Side-chain requirements of a nanobody against a Desulfobacca DUF2007 protein

The target, a DUF2007 domain-containing protein from Desulfobacca, or possibly one domain of it: MNLDDAIVLETFTNYIAAEMTAGLLESEGVEARVVTDDGGGMYPSLRLTLGVRLMVYREDEARAREILAAMAEVPETDEAS

The starting nanobody: QVQLVESGGGLVQAGGSLRLSCTASGYKGPALYMAWYRQAPGKERELVAAIDIRGYTYYADSVKGRFTISRDNTKNTVSLQMDSLKPEDTAVYYCNAVLFISESGRIEDFWGQGTQVTVSS

Backbone model:
Amino acid sequence: MNLDDAIVLETFTNYIAAEMTAGLLESEGVEARVVTDDGGGMYPSLRLTLGVRLMVYREDEARAREILAAMAEVPETDEAS
Amino acid sequence: QVQLVESGGGLVQAGGSLRLSCTASGYKGPALYMAWYRQAPGKERELVAAIDIRGYTYYADSVKGRFTISRDNTKNTVSLQMDSLKPEDTAVYYCNAVLFISESGRIEDFWGQGTQVTVSS
């Protein structure tokens, strides 16, 4: 991914959450990259990484947000019908 | 108001089992990501296990093979089955969830109040 063509989709305080969200997007065909601001592990006692950014291509922003929104929607029909 | 409601903590002897449960109340859709963290006295909060909306899981090395994370997307409930408990598992366990907020189009994370797990030798 060329970061000159990318935007920050969201910022996380949890590296694993960002990586799993990137995995959700990639499973739907949207390329994503997780970029950290603090160098990850500068303080070895910390378990959370500050400033974790999820990056997508600018042209994919709308599709990425639609994918995440669709995954989070309440089912409209009951499967037990 | 979104609230994470935790249950299942307590006192157990080493080698025993506990099952933690957490529900994201006040949120209608399934969470994108749910996790359990823990914090022992004098230590930093650490990720224990996580599960995303697809069912993909992550476990800290210290709990692999002993703990099992699972979720029920219809109820936004995450559970942590903790088997073969050791005194070093003693900690406050926190539920964490990442939610898509349709009103803002943003992703926000939420934390529970924590539940104490104490493993005696």
């Amino acid at each position: 991914m060329n970061l000159d063509d990318a935007i920050v989709l969201e910022t996380f305080t949890n590296y694993i959450a960002a990586e799993m969200t990137a995995g959700l997007l990639e499973s739907e065909g949207v390329e994503a990259r997780v970029v950290t601001d603090d160098g990850g592990g500068m303080y070895p006692s910390l378990r959370l990484t500050l400033g974790v950014r999820l990056m997508v291509y600018r042209e994919d922003e709308a599709r990425a947000r639609e994918i995440l929104a669709a995954m989070a929607e309440v089912p409209e029909t009951d499967e037990a019908s | 108001q979104v609230q994470l409601v935790e249950s299942g903590g307590g006192l157990v002897q080493a080698g025993g089992s506990l099952r933690l449960s957490c529900t994201a109340s006040g949120y209608k859709g399934p969470a994108l990501y749910m996790a359990w963290y823990r914090q022992a006295p004098g230590k930093e909060r650490e990720l224990v296990a996580a599960i995303d909306i697809r069912g993909y899981t992550y476990y800290a090395d210290s709990v692999k093979g002993r703990f099992t994370i699972s979720r029920d997307n219809t109820k936004n409930t995450v559970s942590l089955q903790m088997d073969s408990l050791k005194p070093e598992d003693t900690a406050v366990y926190y539920c964490n969830a990442v939610l898509f907020i349709s009103e803002s189009g943003r992703i926000e994370d939420f934390w529970g109040q924590g539940t104490q797990v104490t493993v005696s030798s």

Residues are numbered sequentially along each chain, without antibody numbering. The structures and binding effects described here are all computed, and none has been measured.

The site spans two helical stretches of the target, one bearing Ile16, Ala17, Met20 and Leu24, the other Arg65, Leu68, Ala69, Met71 and Ala72. Beside them lie a strand carrying Glu10 and Phe12 and a loop carrying Asn14. Initially, the nanobody's CDR2 loop lies mainly on the first stretch, CDR1 touches both, and CDR3 bridges the second stretch and the strand. Each round mutates the template, the best nanobody so far, and is compared with it.

1. The first round changes Ile53 to Glu and Tyr58 to His in CDR2, and Arg106 to Lys in CDR3. In the template these residues meet, respectively, target Leu24 and Met71, Ile16, and Glu10, the last through a salt bridge. Computed binding goes down, and the template stays. The variant cannot be placed reliably, so its contacts are unknown. A carboxylate facing leucine and methionine is a plausible liability, but the mutations cannot be separated.

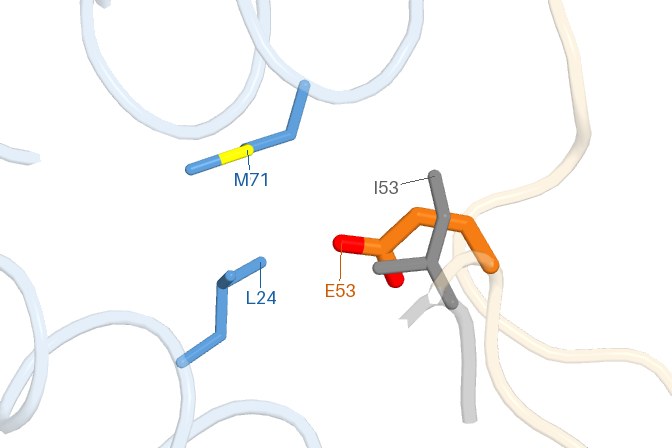
Ile53 to Glu beside target Leu24 and Met71, with the old side chain gray, the new one orange and target residues blue. Each close-up shows one of several predicted models, with close polar atoms joined by dashes; a bond that most other predictions lack is treated as absent in the text.

2. Lys28 to Trp and Leu32 to Trp in CDR1 accompany Asp109 to Tyr in CDR3. Leu32 rests against target Met71 and Ala72, while Lys28 grazes Val74 and Asp109 grazes Thr13. The predicted effect is negative, and all three are discarded. No dependable binding geometry emerges. Tryptophan may be too large for the space at 32, although either other aromatic could contribute.

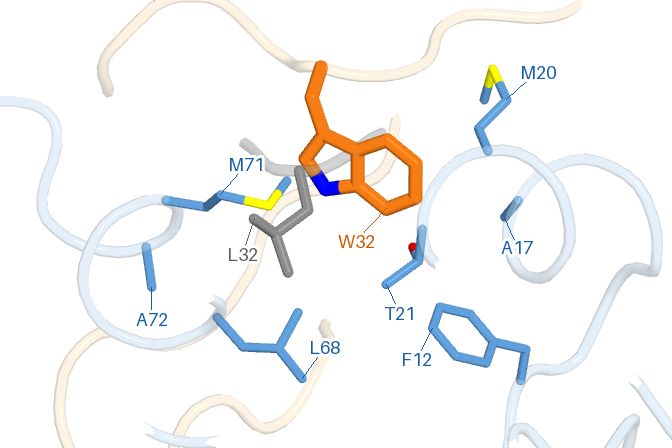
Leu32 to Trp among target residues including Met20, Leu68, Met71 and Ala72.

3. Phe100 to Trp alters a CDR3 residue lying on target Leu68 and Ala69. The modelled interaction gets stronger, and this variant becomes the template. Tryptophan keeps those contacts and also reaches target Arg65 and Ala72. Its broader ring probably covers more of the helix, where small alanine side chains leave room for it.

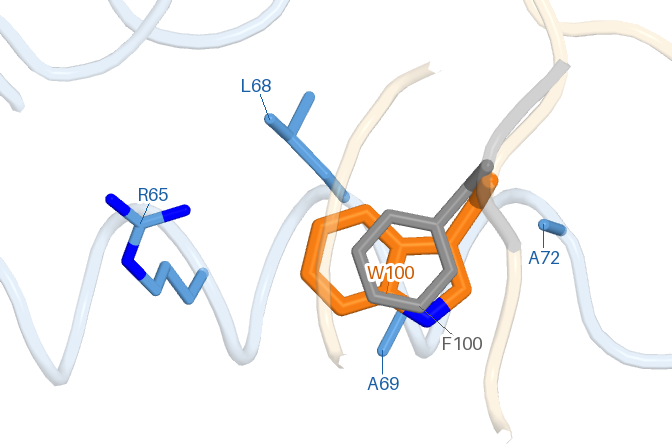
Phe100 to Trp against target Arg65, Leu68, Ala69 and Ala72.

4. Lys28 to Ser shortens a CDR1 residue that only brushes target Val74. Computed binding is essentially unchanged, so lysine is retained. Serine makes the same marginal contact, suggesting that neither length nor positive charge matters much at this edge.

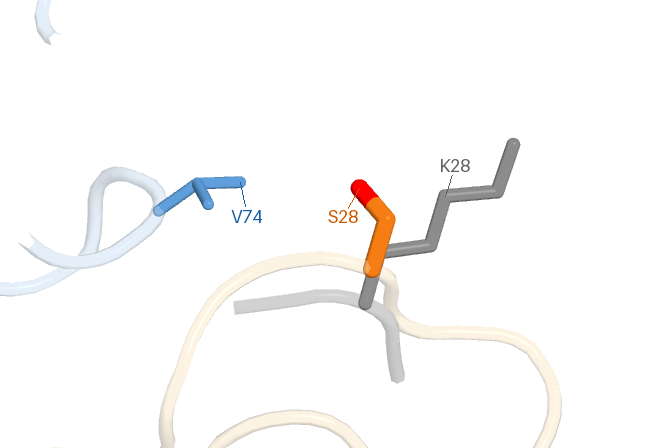
Lys28 to Ser near target Val74.

5. Arg54 to Leu replaces a CDR2 residue resting on target Leu24. Here the predicted effect is negative, and arginine stays. Leucine still meets Leu24, so the contacts do not explain the loss. Arginine may suit a partly exposed position, combining a nonpolar stem with a polar tip.

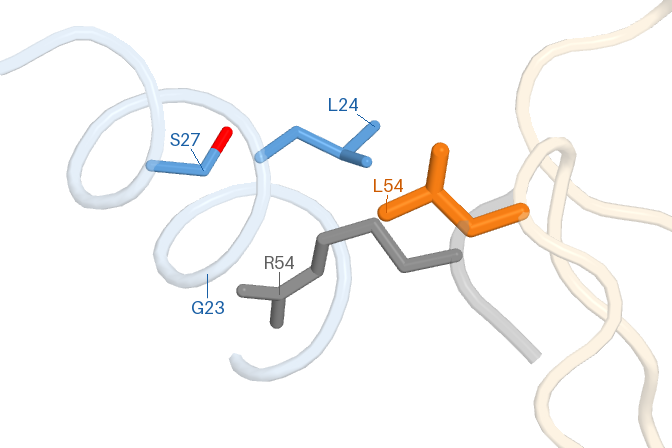
Arg54 to Leu beside target Gly23, Leu24 and Ser27.

6. Ala50 to Val and Tyr56 to Leu both concern CDR2 near target Met20, which the alanine presses against and the tyrosine skims. Computed binding goes down sharply, and neither is kept. The complex is too uncertain to read. Branched valine may crowd a spot that fits a methyl group, though losing the ring at 56 could also matter.

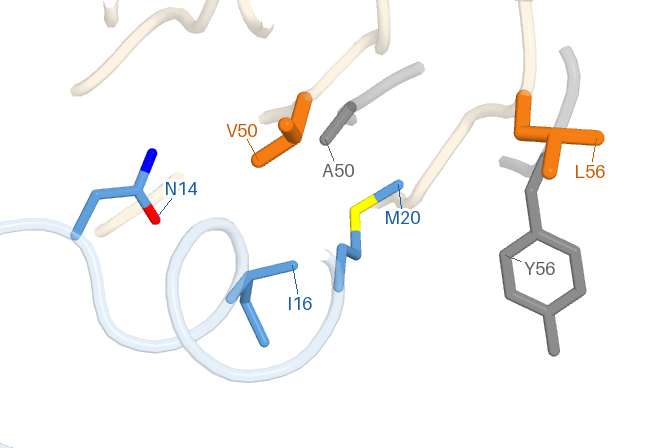
Ala50 to Val and Tyr56 to Leu, with target Asn14, Ile16 and Met20.

7. This round combines Leu32 to Lys, Arg54 to Glu and Tyr58 to Phe. Leu32 lightly touches target Leu24, Leu68, Met71 and Ala72, Arg54 lies on Leu24, and Tyr58 on Ile16. The modelled interaction gets much weaker, leaving the template in place. No trustworthy arrangement is found. A charge in the nonpolar surroundings of 32 and the charge reversal at 54 are likelier causes than the conservative change at 58.

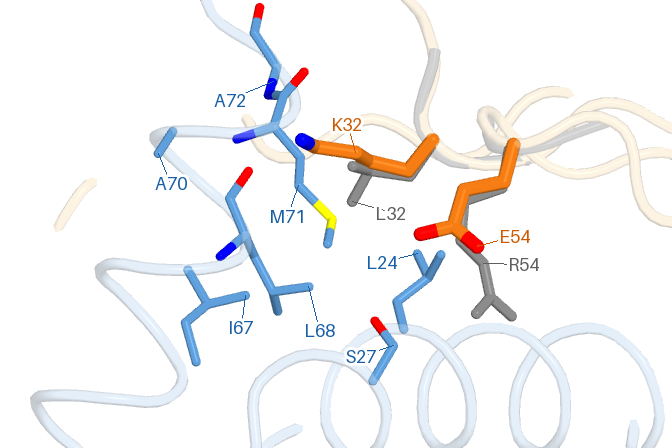
Leu32 to Lys and Arg54 to Glu, laid onto the earlier design's pose, near target Leu24, Ser27, Leu68 and Met71.

8. Pro30 to Ala in CDR1 is paired with Gly105 to Arg in CDR3. Proline sits on target Ala72, and glycine's backbone hydrogen-bonds to target Arg65. The predicted effect is positive, and both are carried forward. Ala30 forms a main-chain hydrogen bond with the backbone of Ala72, while Arg105 preserves the bond to Arg65. Binder Leu32 settles onto target Leu24 and binder Arg106 onto Glu10, although binder Ile53 leaves Met71. Removing proline frees a backbone NH and may let CDR1 seat better, but neither mutation is tested alone.

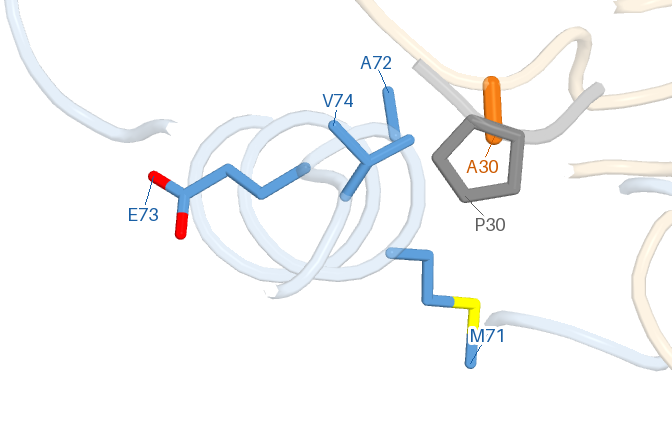
Pro30 to Ala beside target Met71, Ala72, Glu73 and Val74.

9. Arg106 to Lys is now tried alone. This CDR3 arginine lies against target Glu10 and forms a salt bridge with it, but also approaches the like-charged target Arg65. Computed binding holds about level, and the template stands. Lysine only grazes either residue, so lost attraction may be offset by reduced repulsion. The loss in round 1 therefore more likely came from its other mutations.

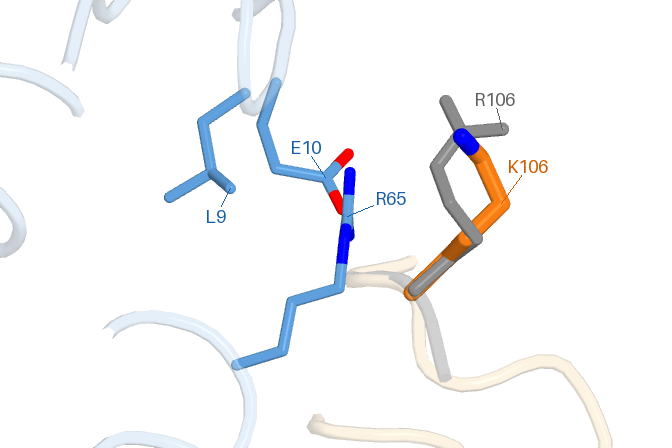
Arg106 to Lys near target Leu9, Glu10 and Arg65.

10. Arg54 to Ile and Tyr58 to Met both alter CDR2. In this template Arg54 lies on target Gly23 and Leu24 and hydrogen-bonds to the Gly23 backbone, while Tyr58 covers Ile16. The modelled interaction gets weaker, and the pair is dropped. Ile54 keeps only Leu24, Met58 touches Ile16 and Met20, and binder Leu32 slips off Leu24. Contacts gained elsewhere, including binder Asn96 bonding to target Asn14, do not compensate. Losing arginine's polar tip would fit round 5, though the missing ring at 58 may share responsibility.

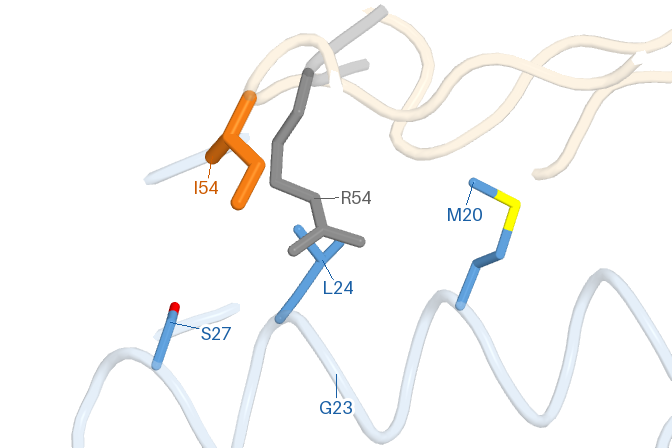
Arg54 to Ile beside target Met20, Gly23, Leu24 and Ser27.

11. Ala50 to Arg and Tyr56 to Phe revisit the CDR2 residues that respectively press on and skim target Met20. Computed binding goes down, so neither is adopted. Arg50 still contacts Met20, but Phe56 makes no lasting contact and the nanobody shifts. Binder Arg54 gains a hydrogen bond to target Ser27, while Ala30 loses its bond to Ala72 and Leu32 leaves Leu24 and Leu68. Extra bulk at 50 may displace the binder, consistent with round 6.

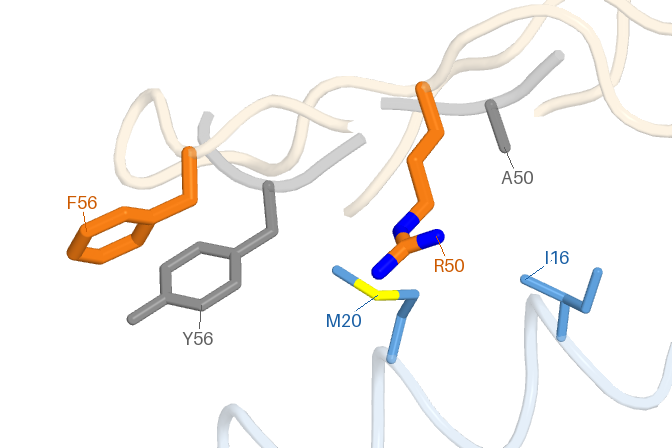
Ala50 to Arg and Tyr56 to Phe, with target Ile16 and Met20.

12. Asp52 to Pro in CDR2 joins Trp100 to Phe and Arg105 to Gly in CDR3. Asp52 touches target Met20, Trp100 spans Arg65, Leu68, Ala69 and Ala72, and the Arg105 backbone bonds to Arg65. The predicted effect is negative, and the template is unchanged. The binder moves, Phe100 retains only the alanines, and Pro52 and Gly105 lack steady contacts. Binder Ala30 also loses its backbone bond. The smaller ring probably contributes, given round 3, and proline may distort CDR2.

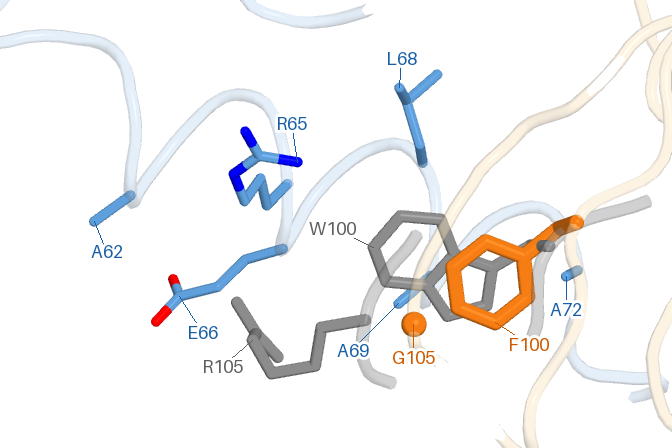
Trp100 to Phe and Arg105 to Gly near target Arg65, Glu66, Leu68, Ala69 and Ala72.

13. Gly29 to Ala adds a methyl group where CDR1 passes lightly over target Ala72 and Val74. The modelled interaction gets weaker, and glycine remains. Alanine rests more firmly on Ala72, so the contacts offer no explanation. The loop may need a backbone conformation that glycine adopts more easily.

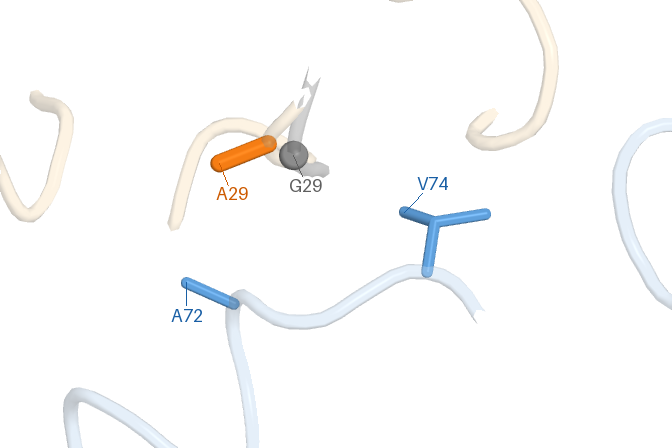
Gly29 to Ala near target Ala72 and Val74.

14. Asp109 to Thr removes a CDR3 charge in glancing contact with target Thr13. The predicted effect is neutral, and aspartate is kept. Threonine has no persistent partner. Elsewhere, binder Tyr33 gains a hydrogen bond to target Asn14 and Ala30 trades its backbone bond for side-chain contacts, while Leu32 leaves Leu24 and Trp100 leaves Ala72. These small rearrangements appear to balance.

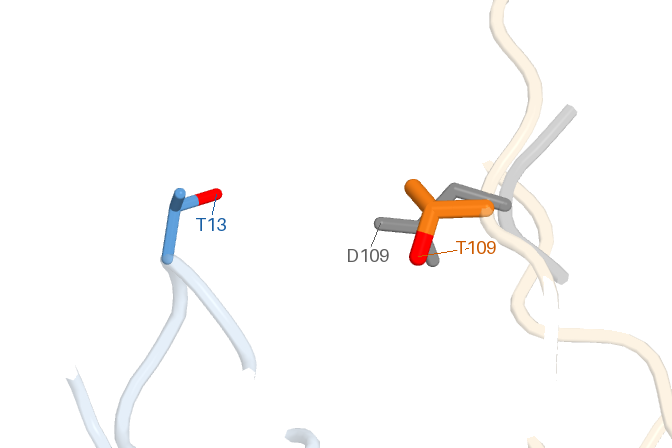
Asp109 to Thr near target Thr13.

15. Tyr58 to Phe in CDR2 comes with Arg106 to His and Ile107 to Val in CDR3. Tyr58 covers target Ile16, Arg106 pairs with Glu10 close to Arg65, and Ile107 lies on Glu10 and Phe12, bonding to Glu10 through its backbone. Computed binding goes up, and all three enter the template. His106 hydrogen-bonds to both Glu10 and Arg65, Val107 preserves isoleucine's contacts, and Phe58 adds target Leu46. The framework engages too: binder Tyr37 meets target Leu48, binder Glu46 meets target Leu46, and binder Leu47 forms a backbone hydrogen bond with that same residue. Largely neutral histidine plausibly suits oppositely charged neighbours, and phenylalanine a nonpolar patch, but the credit cannot be divided.

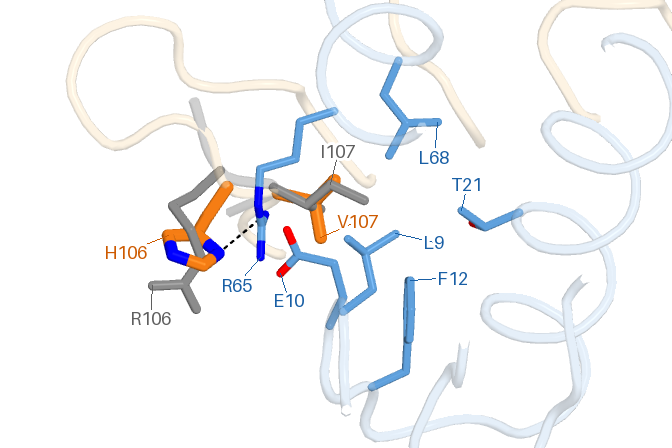
Arg106 to His and Ile107 to Val among target residues including Glu10, Phe12 and Arg65.

16. Ala30 to Leu changes the CDR1 residue bonded to the backbone of target Ala72, and Tyr56 to Phe the CDR2 residue skimming Met20. Computed binding scarcely moves, so the template is retained. Leu30 keeps the bond and adds contacts with target Ala72, Glu73 and Val74, apparently too peripheral to help. Phe56 still skims Met20, and its apparent tolerance points toward Arg50 as the difficulty in round 11.

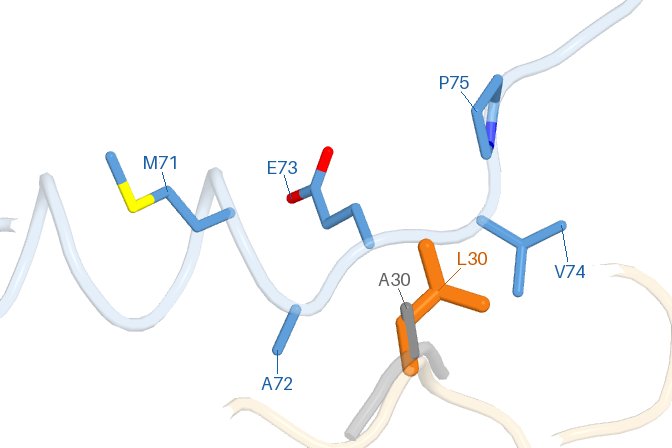
Ala30 to Leu beside target residues Met71 through Pro75.

17. Trp100 to Ile replaces the CDR3 ring spanning target Arg65, Leu68, Ala69 and Ala72. The predicted effect is strongly negative, and tryptophan stays. Isoleucine reaches only Leu68 and Ala69. Phenylalanine also contacted these in the starting design, and tryptophan outperforms both replacements, suggesting that a broad, flat surface matters beyond hydrophobicity alone.

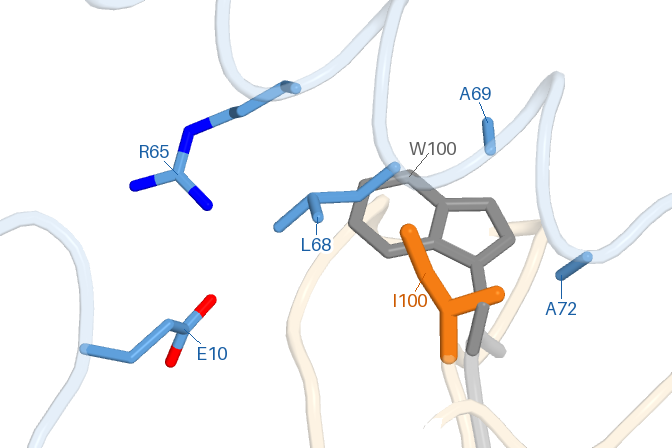
Trp100 to Ile near target Glu10, Arg65, Leu68, Ala69 and Ala72.

The best design comes from round 15 and carries Pro30 to Ala, Tyr58 to Phe, Phe100 to Trp, Gly105 to Arg, Arg106 to His and Ile107 to Val. Its predicted binding is far stronger than that of the starting nanobody, with moderate confidence in the modelled interface.

Its sequence is: QVQLVESGGGLVQAGGSLRLSCTASGYKGAALYMAWYRQAPGKERELVAAIDIRGYTFYADSVKGRFTISRDNTKNTVSLQMDSLKPEDTAVYYCNAVLWISESRHVEDFWGQGTQVTVSS

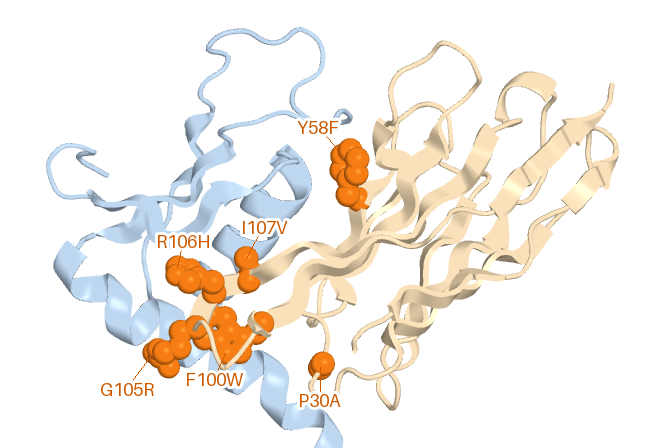
The final complex, with the target pale blue, the binder pale orange and side chains differing from the start as orange spheres.

Against this target, the predictions favor broad nonpolar coverage of the helices, edged with hydrogen bonds. The clearest preference is tryptophan at binder position 100, across target Arg65 to Ala72. Binder Leu32 and Ile53 supply aliphatic contacts around target Leu24 and Met71, while Tyr33 and a small residue at 50 cover Met20. Arginine is preferred at 54 and glycine at 29.

With less certainty, because they arrive in combinations, the predictions favor a non-proline residue at 30 for backbone bonding to target Ala72, histidine at 106 between Glu10 and Arg65, and phenylalanine at 58 against Ile16 and Leu46. The backbones of binder residues 105 and 107 and the framework beside target Leu46 to Leu48 complete the interface, while the substitutions tried singly at 28 and 109 make little difference. The changes to avoid are a smaller residue at 100, an aliphatic one at 54 and alanine at 29, and probably also bulk at 32 or 50 and charge at 32 or 53.